Client: The target is a WYL domain-containing protein from Actinomycetes, and the sequence here may be only one domain of it. The binder is a small three-helix protein of 72 residues.
Target: PDPDLSRYTSRAISTSAYRYQARFTLHVNAETAAERITPTTAALEPIDEHSCTLRTGSNSLDELAIYVTTKGFDFQVHEPPELVEHIRTLAARLTSATDQHPPTSS
Starting binder: REELERLIRIVEEAAERVSSQMALNFVADEVWSIARSIGLSPEELRELIRGQERIEREFRERMAEREAAAAQ
How does the starting design sit on the target?

Consultant: Its second and third helices face the target. From helix 2, M22 and F26 lie against target residues E63, I66 and Y67. D29 pairs with the target's K71 and hydrogen-bonds to T38, T41 and Y67, while W32 covers the loop residues I37, T38 and P39. From helix 3, I49 meets the target's P39, Q52 hydrogen-bonds to T38 and T40, and R60 reaches Y18. All of this, structures and binding outcomes alike, is computed; plausible as it may be, none of it has been measured.

Client: The first step is E56K, on helix 3. It swaps a negative side chain for a positive one near the target's Y18 and T40. What happens?

Consultant: It scores far above the starting design, so K56 is carried forward and the design that holds it becomes the reference. E56 has only marginal contact with Y18 and T40. K56 lies against T40 and hydrogen-bonds to the side chains of T40 and T41 and to the backbone of T40. Nearby, I49 now also reaches the target's L5, and E53 reaches Y8. The likely reason is that lysine is long and polar enough to satisfy these threonines.

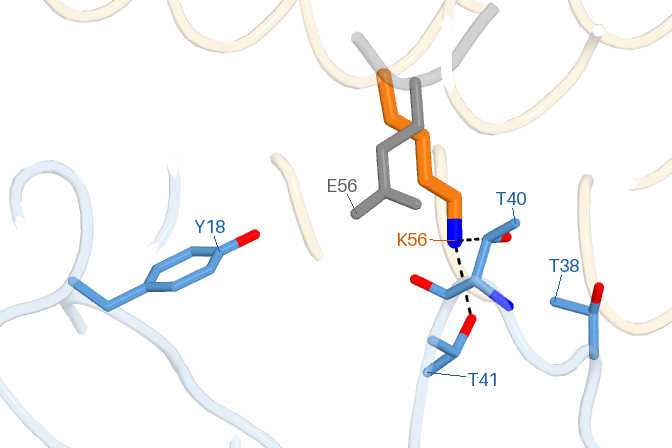
Close-up of E56K, with the old side chain in gray, the new one in orange and target residues Y18, T38, T40 and T41 in blue. These views use one predicted model apiece and draw its polar contacts as dashes; the text goes by what most predictions agree on, which may be fewer bonds.

Client: Next come two changes together, E30A/I49V. E30 is on helix 2 and has no steady contact with the target; I49 is on helix 3, against L5, Y8 and P39. How does the pair do?

Consultant: It scores below the reference, which stays as it was. A30 touches nothing on the target, just like E30. V49 keeps P39 but lets go of L5 and Y8, as a shorter side chain might. E53 also loses Y8, and R60 loses Y18. With both changes made at once, the drop can't be assigned to either.

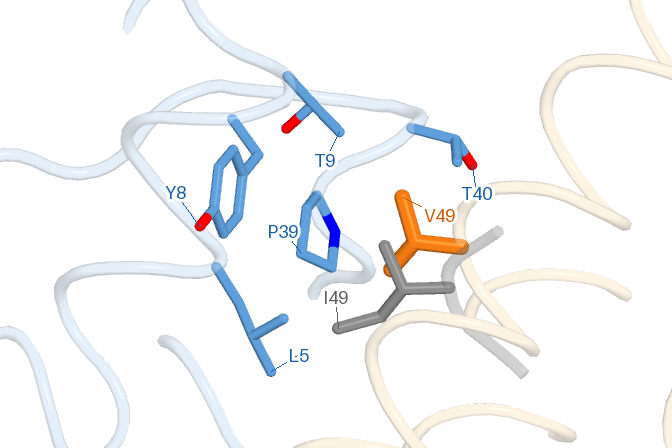
Close-up of I49V beside target residues L5, Y8, T9, P39 and T40.

Client: Then L45M/Q52L, both on helix 3. L45 has no steady target contact, while Q52 hydrogen-bonds to T38 and T40. Does this pair bind better or worse?

Consultant: It is far less likely to bind, by the model, and the reference stands. The prediction no longer places the binder dependably, so there are no new contacts to read. One plausible factor is that leucine can't replace the hydrogen bonds Q52 makes to the two target threonines, but L45M may share the blame.

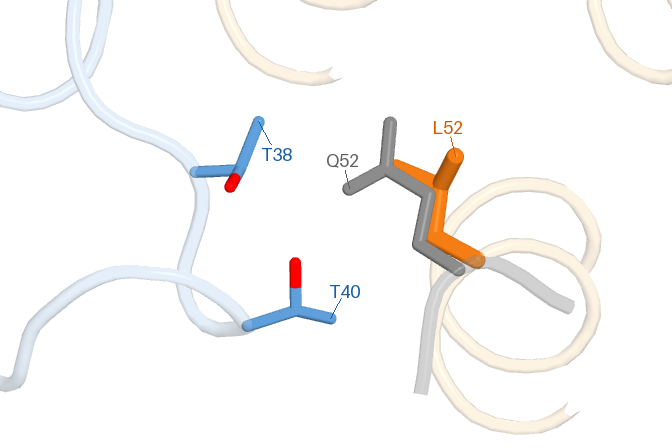
Close-up of Q52L beside target residues T38 and T40.

Client: The next step is S20I, in the loop before helix 2. A small polar residue at the edge of the target's E63 becomes a larger greasy one. Where does that land?

Consultant: Below the reference, so S20 stays. I20 loses even the slight contact with E63. Other contacts shift both ways: N25 gains a hydrogen bond to E63, D29 lies against K71 and R36 bonds to the backbone of A34, while R60 drops Y18. On balance these contacts don't explain the lower score.

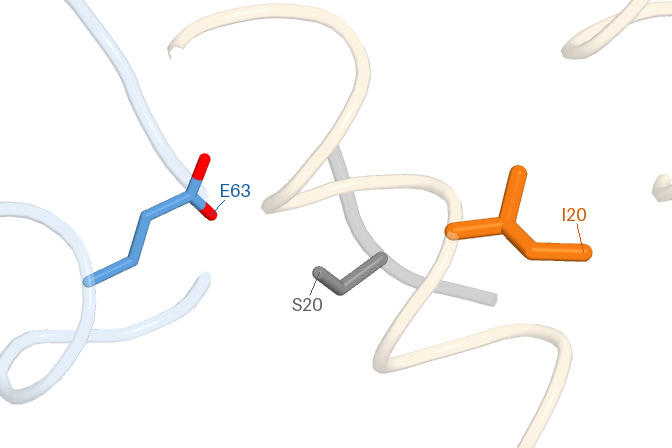
Close-up of S20I near target residue E63.

Client: What about L45F/E53A on helix 3? L45 makes no steady target contact; E53 touches the target's Y8 and forms a salt bridge with its R11.

Consultant: This pair falls far below the reference and is not kept. No dependable placement comes out of the prediction. Alanine has no charge to offer R11, which may contribute, but a bulkier ring at position 45 arrives in the same step and the two effects can't be separated.

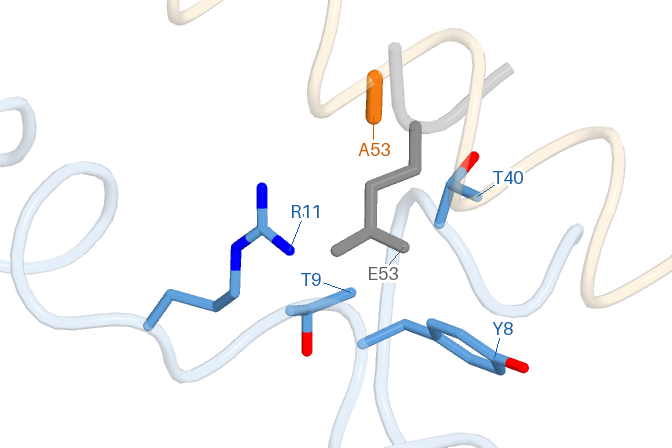
Close-up of E53A, laid onto the earlier design's pose, with target residues Y8, T9, R11 and T40.

Client: I49V returns, this time with R1N. R1 lies in the loop at the start of the chain, away from the target. How does R1N/I49V score?

Consultant: Above the reference, so N1 and V49 are both carried forward alongside K56. Neither R1 nor N1 has a steady target contact. V49 gives up L5 and Y8 but keeps P39 and adds T40; E53 loses Y8 again. The contacts don't show why the score rises, and neither change has been tried alone. The result does show that V49 can sit in a better-scoring design.

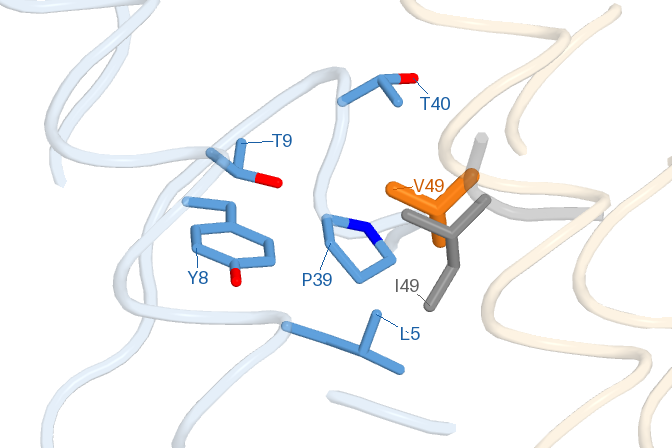
Close-up of I49V beside target residues L5, Y8, T9, P39 and T40.

Client: Now K56R, which keeps the positive charge on helix 3 but makes the side chain bulkier. Is arginine as good there?

Consultant: No, it scores below the reference, and K56 remains. R56 still lies against T40 and hydrogen-bonds to the side chains of T40 and T41, but the bond to the backbone of T40 is gone. N25 picks up Y67 elsewhere. The missing backbone bond is the likeliest cost, which suggests that positive charge alone isn't enough here.

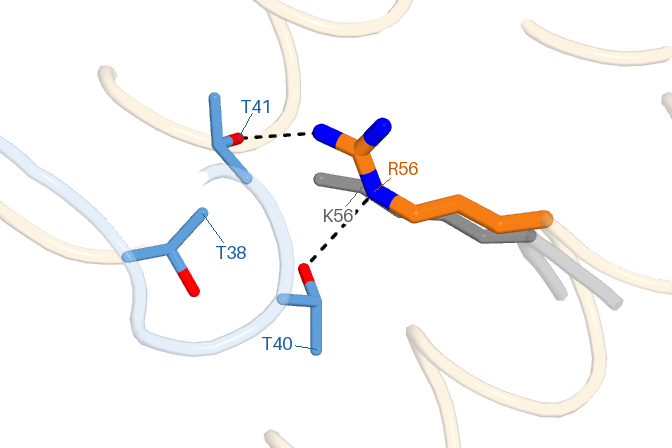
Close-up of K56R beside target residues T38, T40 and T41.

Client: Next, D29S/R46L. D29, on helix 2, has the salt bridge with the target's K71 and hydrogen bonds to T38, T41 and Y67. R46, on helix 3, only grazes D4, L5 and Y8. What does the model say?

Consultant: The pair is far less likely to bind than the reference, which is unchanged. The binder loses its dependable placement. Serine is polar but uncharged, so it can't keep the salt bridge with K71, and that probably hurts. How much R46L adds is unknown.

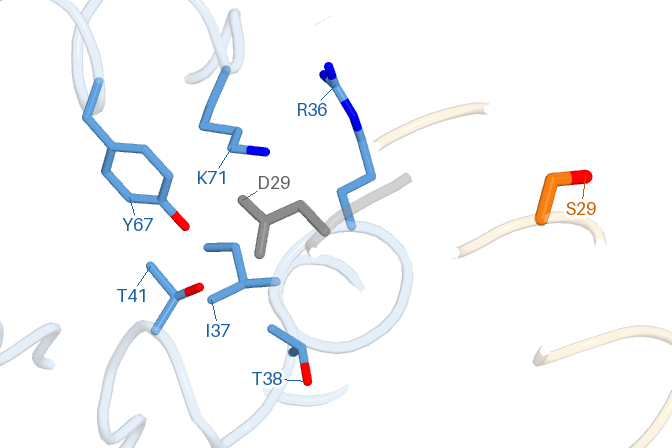
Close-up of D29S, laid onto the earlier design's pose, with target residues R36, I37, T38, T41, Y67 and K71.

Client: Then R50E/Q52E on helix 3. R50 has no steady target contact, and Q52 still bonds to T38 and T40. Does adding negative charge matter?

Consultant: Hardly at all: the pair scores level with the reference and isn't adopted. E52 keeps the same hydrogen bonds and packing on T38 and T40, and E50 stays clear of the target. Glutamate is about as long as glutamine and also polar, which probably lets it fill the same role.

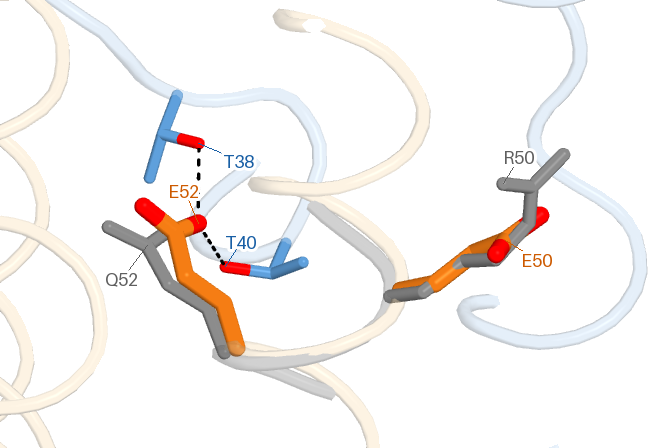
Close-up of Q52E and R50E, with target residues T38 and T40.

Client: W32V/R36Y changes two helix 2 residues. W32 covers I37, T38 and P39 and hydrogen-bonds to the backbone of A34 and I37; R36 lies against the target's E35. What comes of it?

Consultant: A score far below the reference, so both originals stay. The model finds no placement it can trust. Valine is much smaller than tryptophan and can't hydrogen-bond through its side chain, a likely part of the loss. R36Y also removes a positive charge beside E35, so the blame may be shared.

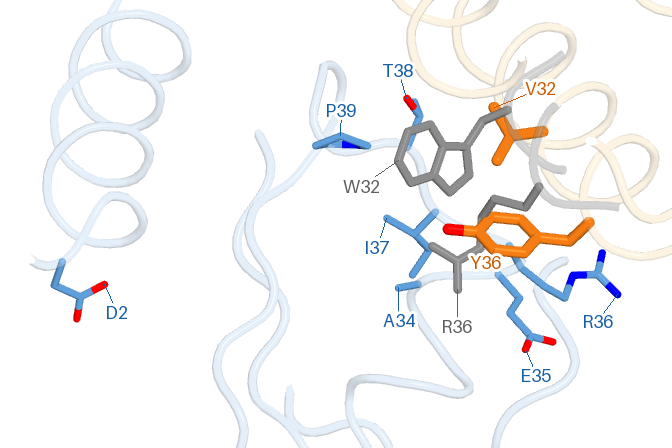
Close-up of W32V and R36Y among target residues D2, A34, E35, R36, I37, T38 and P39.

Client: W32Y/R60M keeps a ring at position 32. On helix 3, it replaces R60, which rests on the target's Y18, with an uncharged residue. Is that a workable compromise?

Consultant: It scores below the reference, which holds. Y32 still covers I37, T38 and P39 but loses the hydrogen bonds to the backbone of A34 and I37. M60 no longer touches Y18. Elsewhere, M22 trades I66 for Y67, and the bond from S33 to the backbone of E35 disappears. The lost bonds at position 32 are a plausible cause, though this step alone can't separate them from R60M.

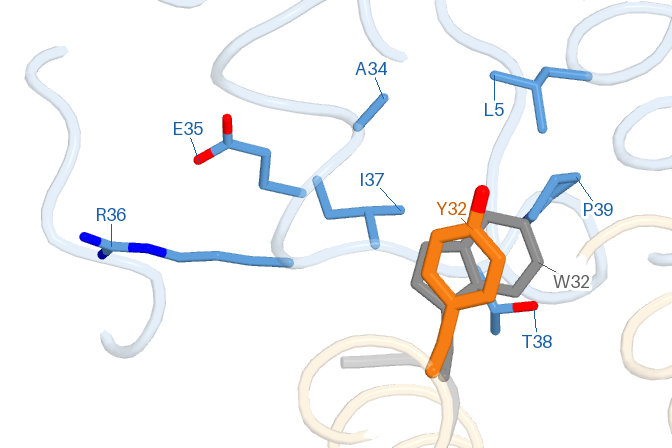
Close-up of W32Y among target residues L5, A34, E35, R36, I37, T38 and P39.

Client: E30A is now tried by itself, on helix 2, with V49 already in the reference. What does the single change do?

Consultant: It scores below the reference, so E30 stays. Neither residue has a steady contact with the target, so the interface offers no explanation. The result does make E30A a likely contributor to the earlier drop with I49V, though the reference has changed since then.

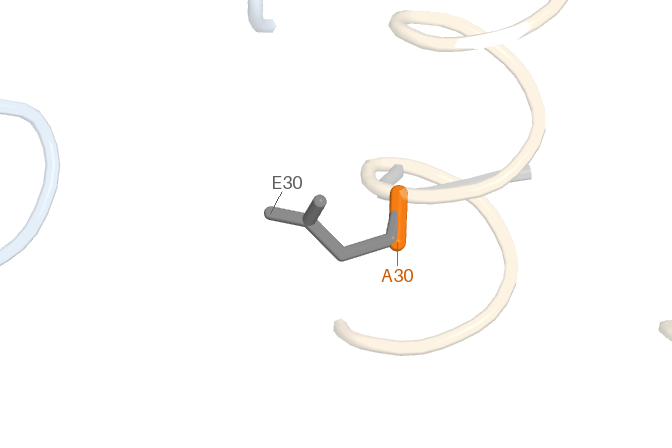
Close-up of E30A, where no target residue is close enough to be drawn.

Client: Q52E also returns, paired with P42E at the start of helix 3. P42 has no steady target contact. What does P42E/Q52E do?

Consultant: It comes out even with the reference, so nothing is carried forward. E52 again keeps its hydrogen bonds and packing on T38 and T40. E42 puts a negative charge close to the target's D2, which is normally unfavorable, but no clear penalty appears in the score.

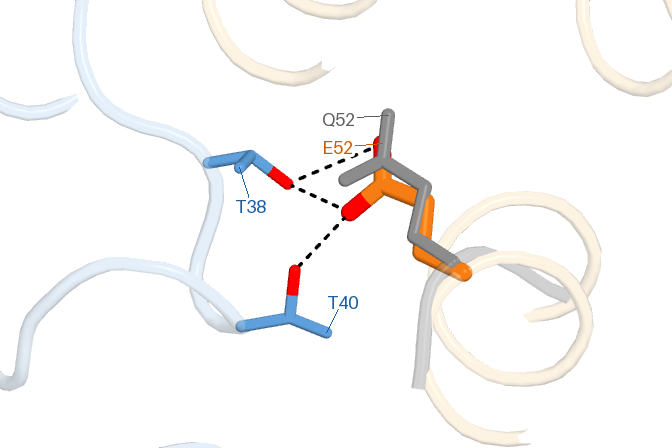
Close-up of Q52E beside target residues T38 and T40.

Client: A28G/K56H comes next. A28 is on helix 2, just brushing T38 and T40; K56 holds its hydrogen bonds to T40 and T41. Can histidine take over?

Consultant: The pair is much less likely to bind, by the model, and the reference remains. There is no dependable placement to inspect. Histidine is shorter than lysine and may not reach the same partners, but glycine tends to loosen helices, so A28G could be just as responsible.

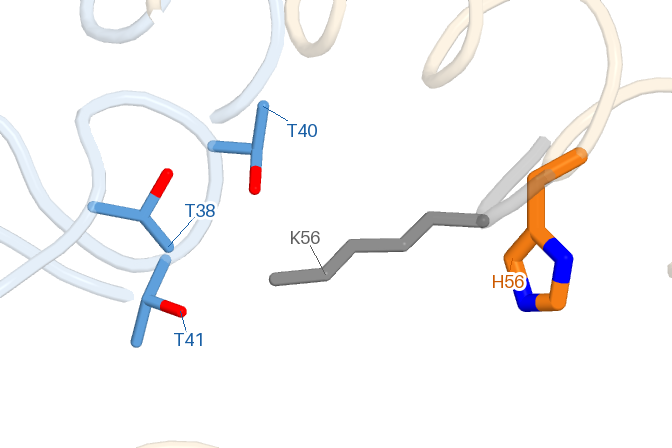
Close-up of K56H, laid onto the earlier design's pose, with target residues T38, T40 and T41.

Client: Q21Y/W32I alters helix 2 at two points. Q21 hydrogen-bonds to the target's Y18, and W32 has its contacts along the I37 to P39 loop. Which way does this go?

Consultant: Far below the reference, so Q21 and W32 stay. Once more the predicted placement is unreliable. Isoleucine is greasy but has no side-chain hydrogen bond to give A34 or I37, which fits a loss at position 32. Q21Y may add to it.

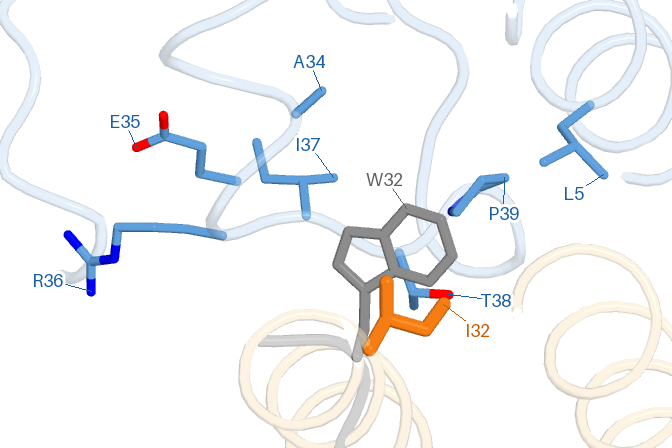
Close-up of W32I, laid onto the earlier design's pose, among target residues L5, A34, E35, R36, I37, T38 and P39.

Client: D29L tests position 29 on its own, with a greasy residue of similar size in place of the charged one. What is the outcome?

Consultant: A score far below the reference, and D29 is kept. The placement becomes undependable. Leucine can neither pair with K71 nor hydrogen-bond to T38, T41 and Y67, and that is probably why. Here no second change clouds the reading.

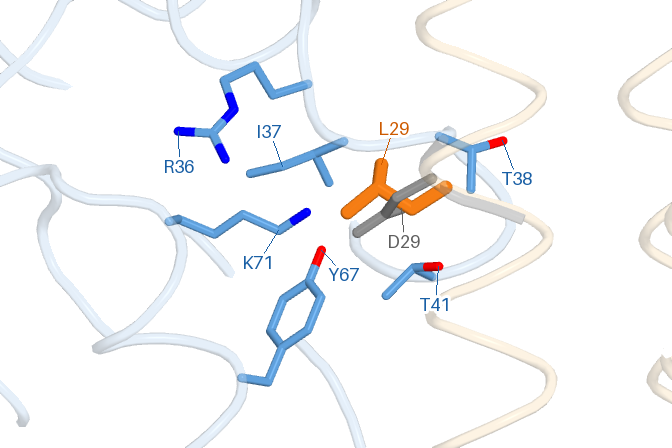
Close-up of D29L, laid onto the earlier design's pose, with target residues R36, I37, T38, T41, Y67 and K71.

Client: And D29E, which keeps the negative charge but lengthens the side chain?

Consultant: That also scores far below the reference, which stands. E29 still has the salt bridge with K71 and the hydrogen bonds to T38, T41 and Y67. It loses its packing on the target's R36, and Q52 loses its packing on T38. These losses look small for so large a drop. The extra length may fit poorly, but the contacts don't settle it.

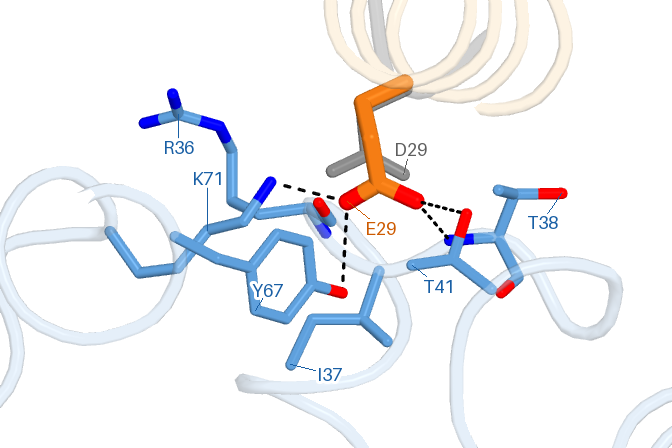
Close-up of D29E beside target residues R36, I37, T38, T41, Y67 and K71.

Client: K56M keeps much of lysine's length on helix 3 but drops the charge. How does it fare?

Consultant: It scores below the reference, and K56 stays. M56 only skims T40 and T41, with none of lysine's hydrogen bonds. Length without a polar end seems not to be enough for these threonines.

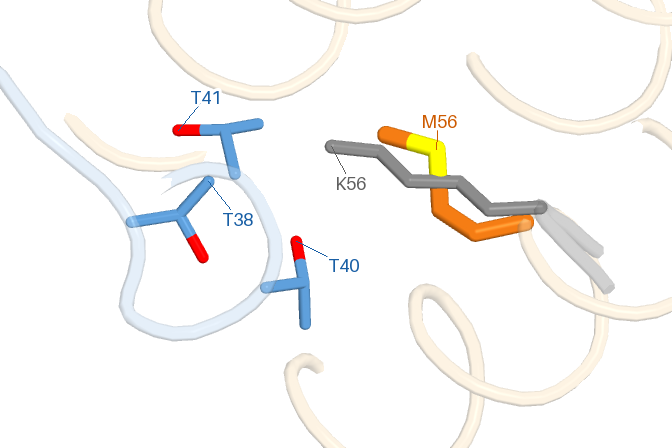
Close-up of K56M beside target residues T38, T40 and T41.

Client: V31A/R60A trims two side chains. V31, on helix 2, has no steady target contact; R60, on helix 3, lies against Y18. Does the trimming cost anything?

Consultant: Nothing noticeable: the score matches the reference, which is retained. A60 gives up Y18, so that contact seems dispensable in this pairing. That makes W32Y the likelier culprit in its step with R60M, although methionine and alanine aren't equivalent.

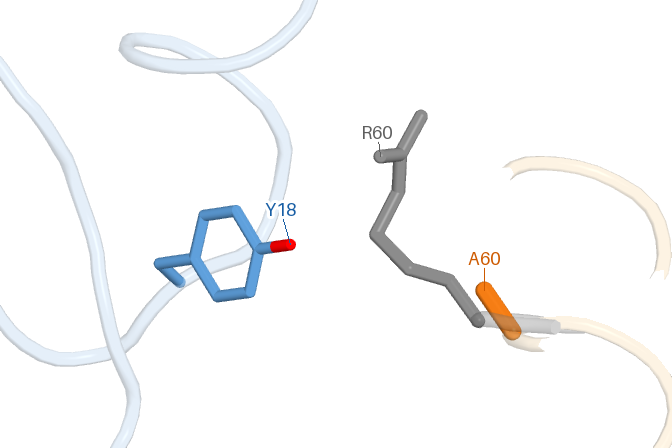
Close-up of R60A beside target residue Y18.

Client: Which design is the overall best, then?

Consultant: The reference carrying R1N/I49V/E56K. By the model, it is far more likely to bind than the starting design.
Final binder: NEELERLIRIVEEAAERVSSQMALNFVADEVWSIARSIGLSPEELRELVRGQERIKREFRERMAEREAAAAQ

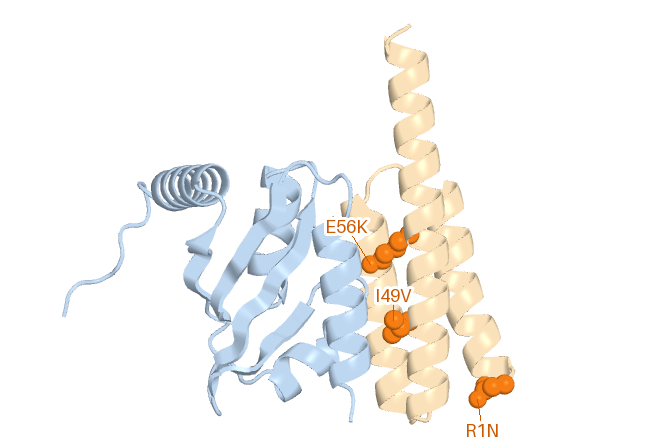
The whole final complex, with the target in pale blue, the binder in pale orange and the side chains that differ from the start as orange spheres.

Client: What does this target want from a binder?

Consultant: The predictions favor a polar grip on the target's T38 to T41 loop, with an acid placed to meet K71. Position 29 is the strictest: aspartate is favored, and serine, leucine and even glutamate all score far lower, though serine came with R46L. Position 56 wants lysine, whose hydrogen bonds to T40 and T41 are not fully matched by arginine, methionine or, in a paired step, histidine.

Position 32 favors tryptophan, which both covers I37, T38 and P39 and bonds to the backbone of A34 and I37. Every replacement scores lower, but each came with a second change. Position 52 calls for a polar side chain: glutamine and glutamate perform alike, while leucine fails alongside L45M. At position 49, valine against P39 and T40 is acceptable, but its own benefit is unproven.

The predictions advise against greasy side chains where the target's threonines or K71 need polar partners. They also advise caution away from the contacts: E30A and S20I both score lower for reasons the interface doesn't show, and both steps that alter L45 fail badly, each with a partner change. R60 looks more open to trimming.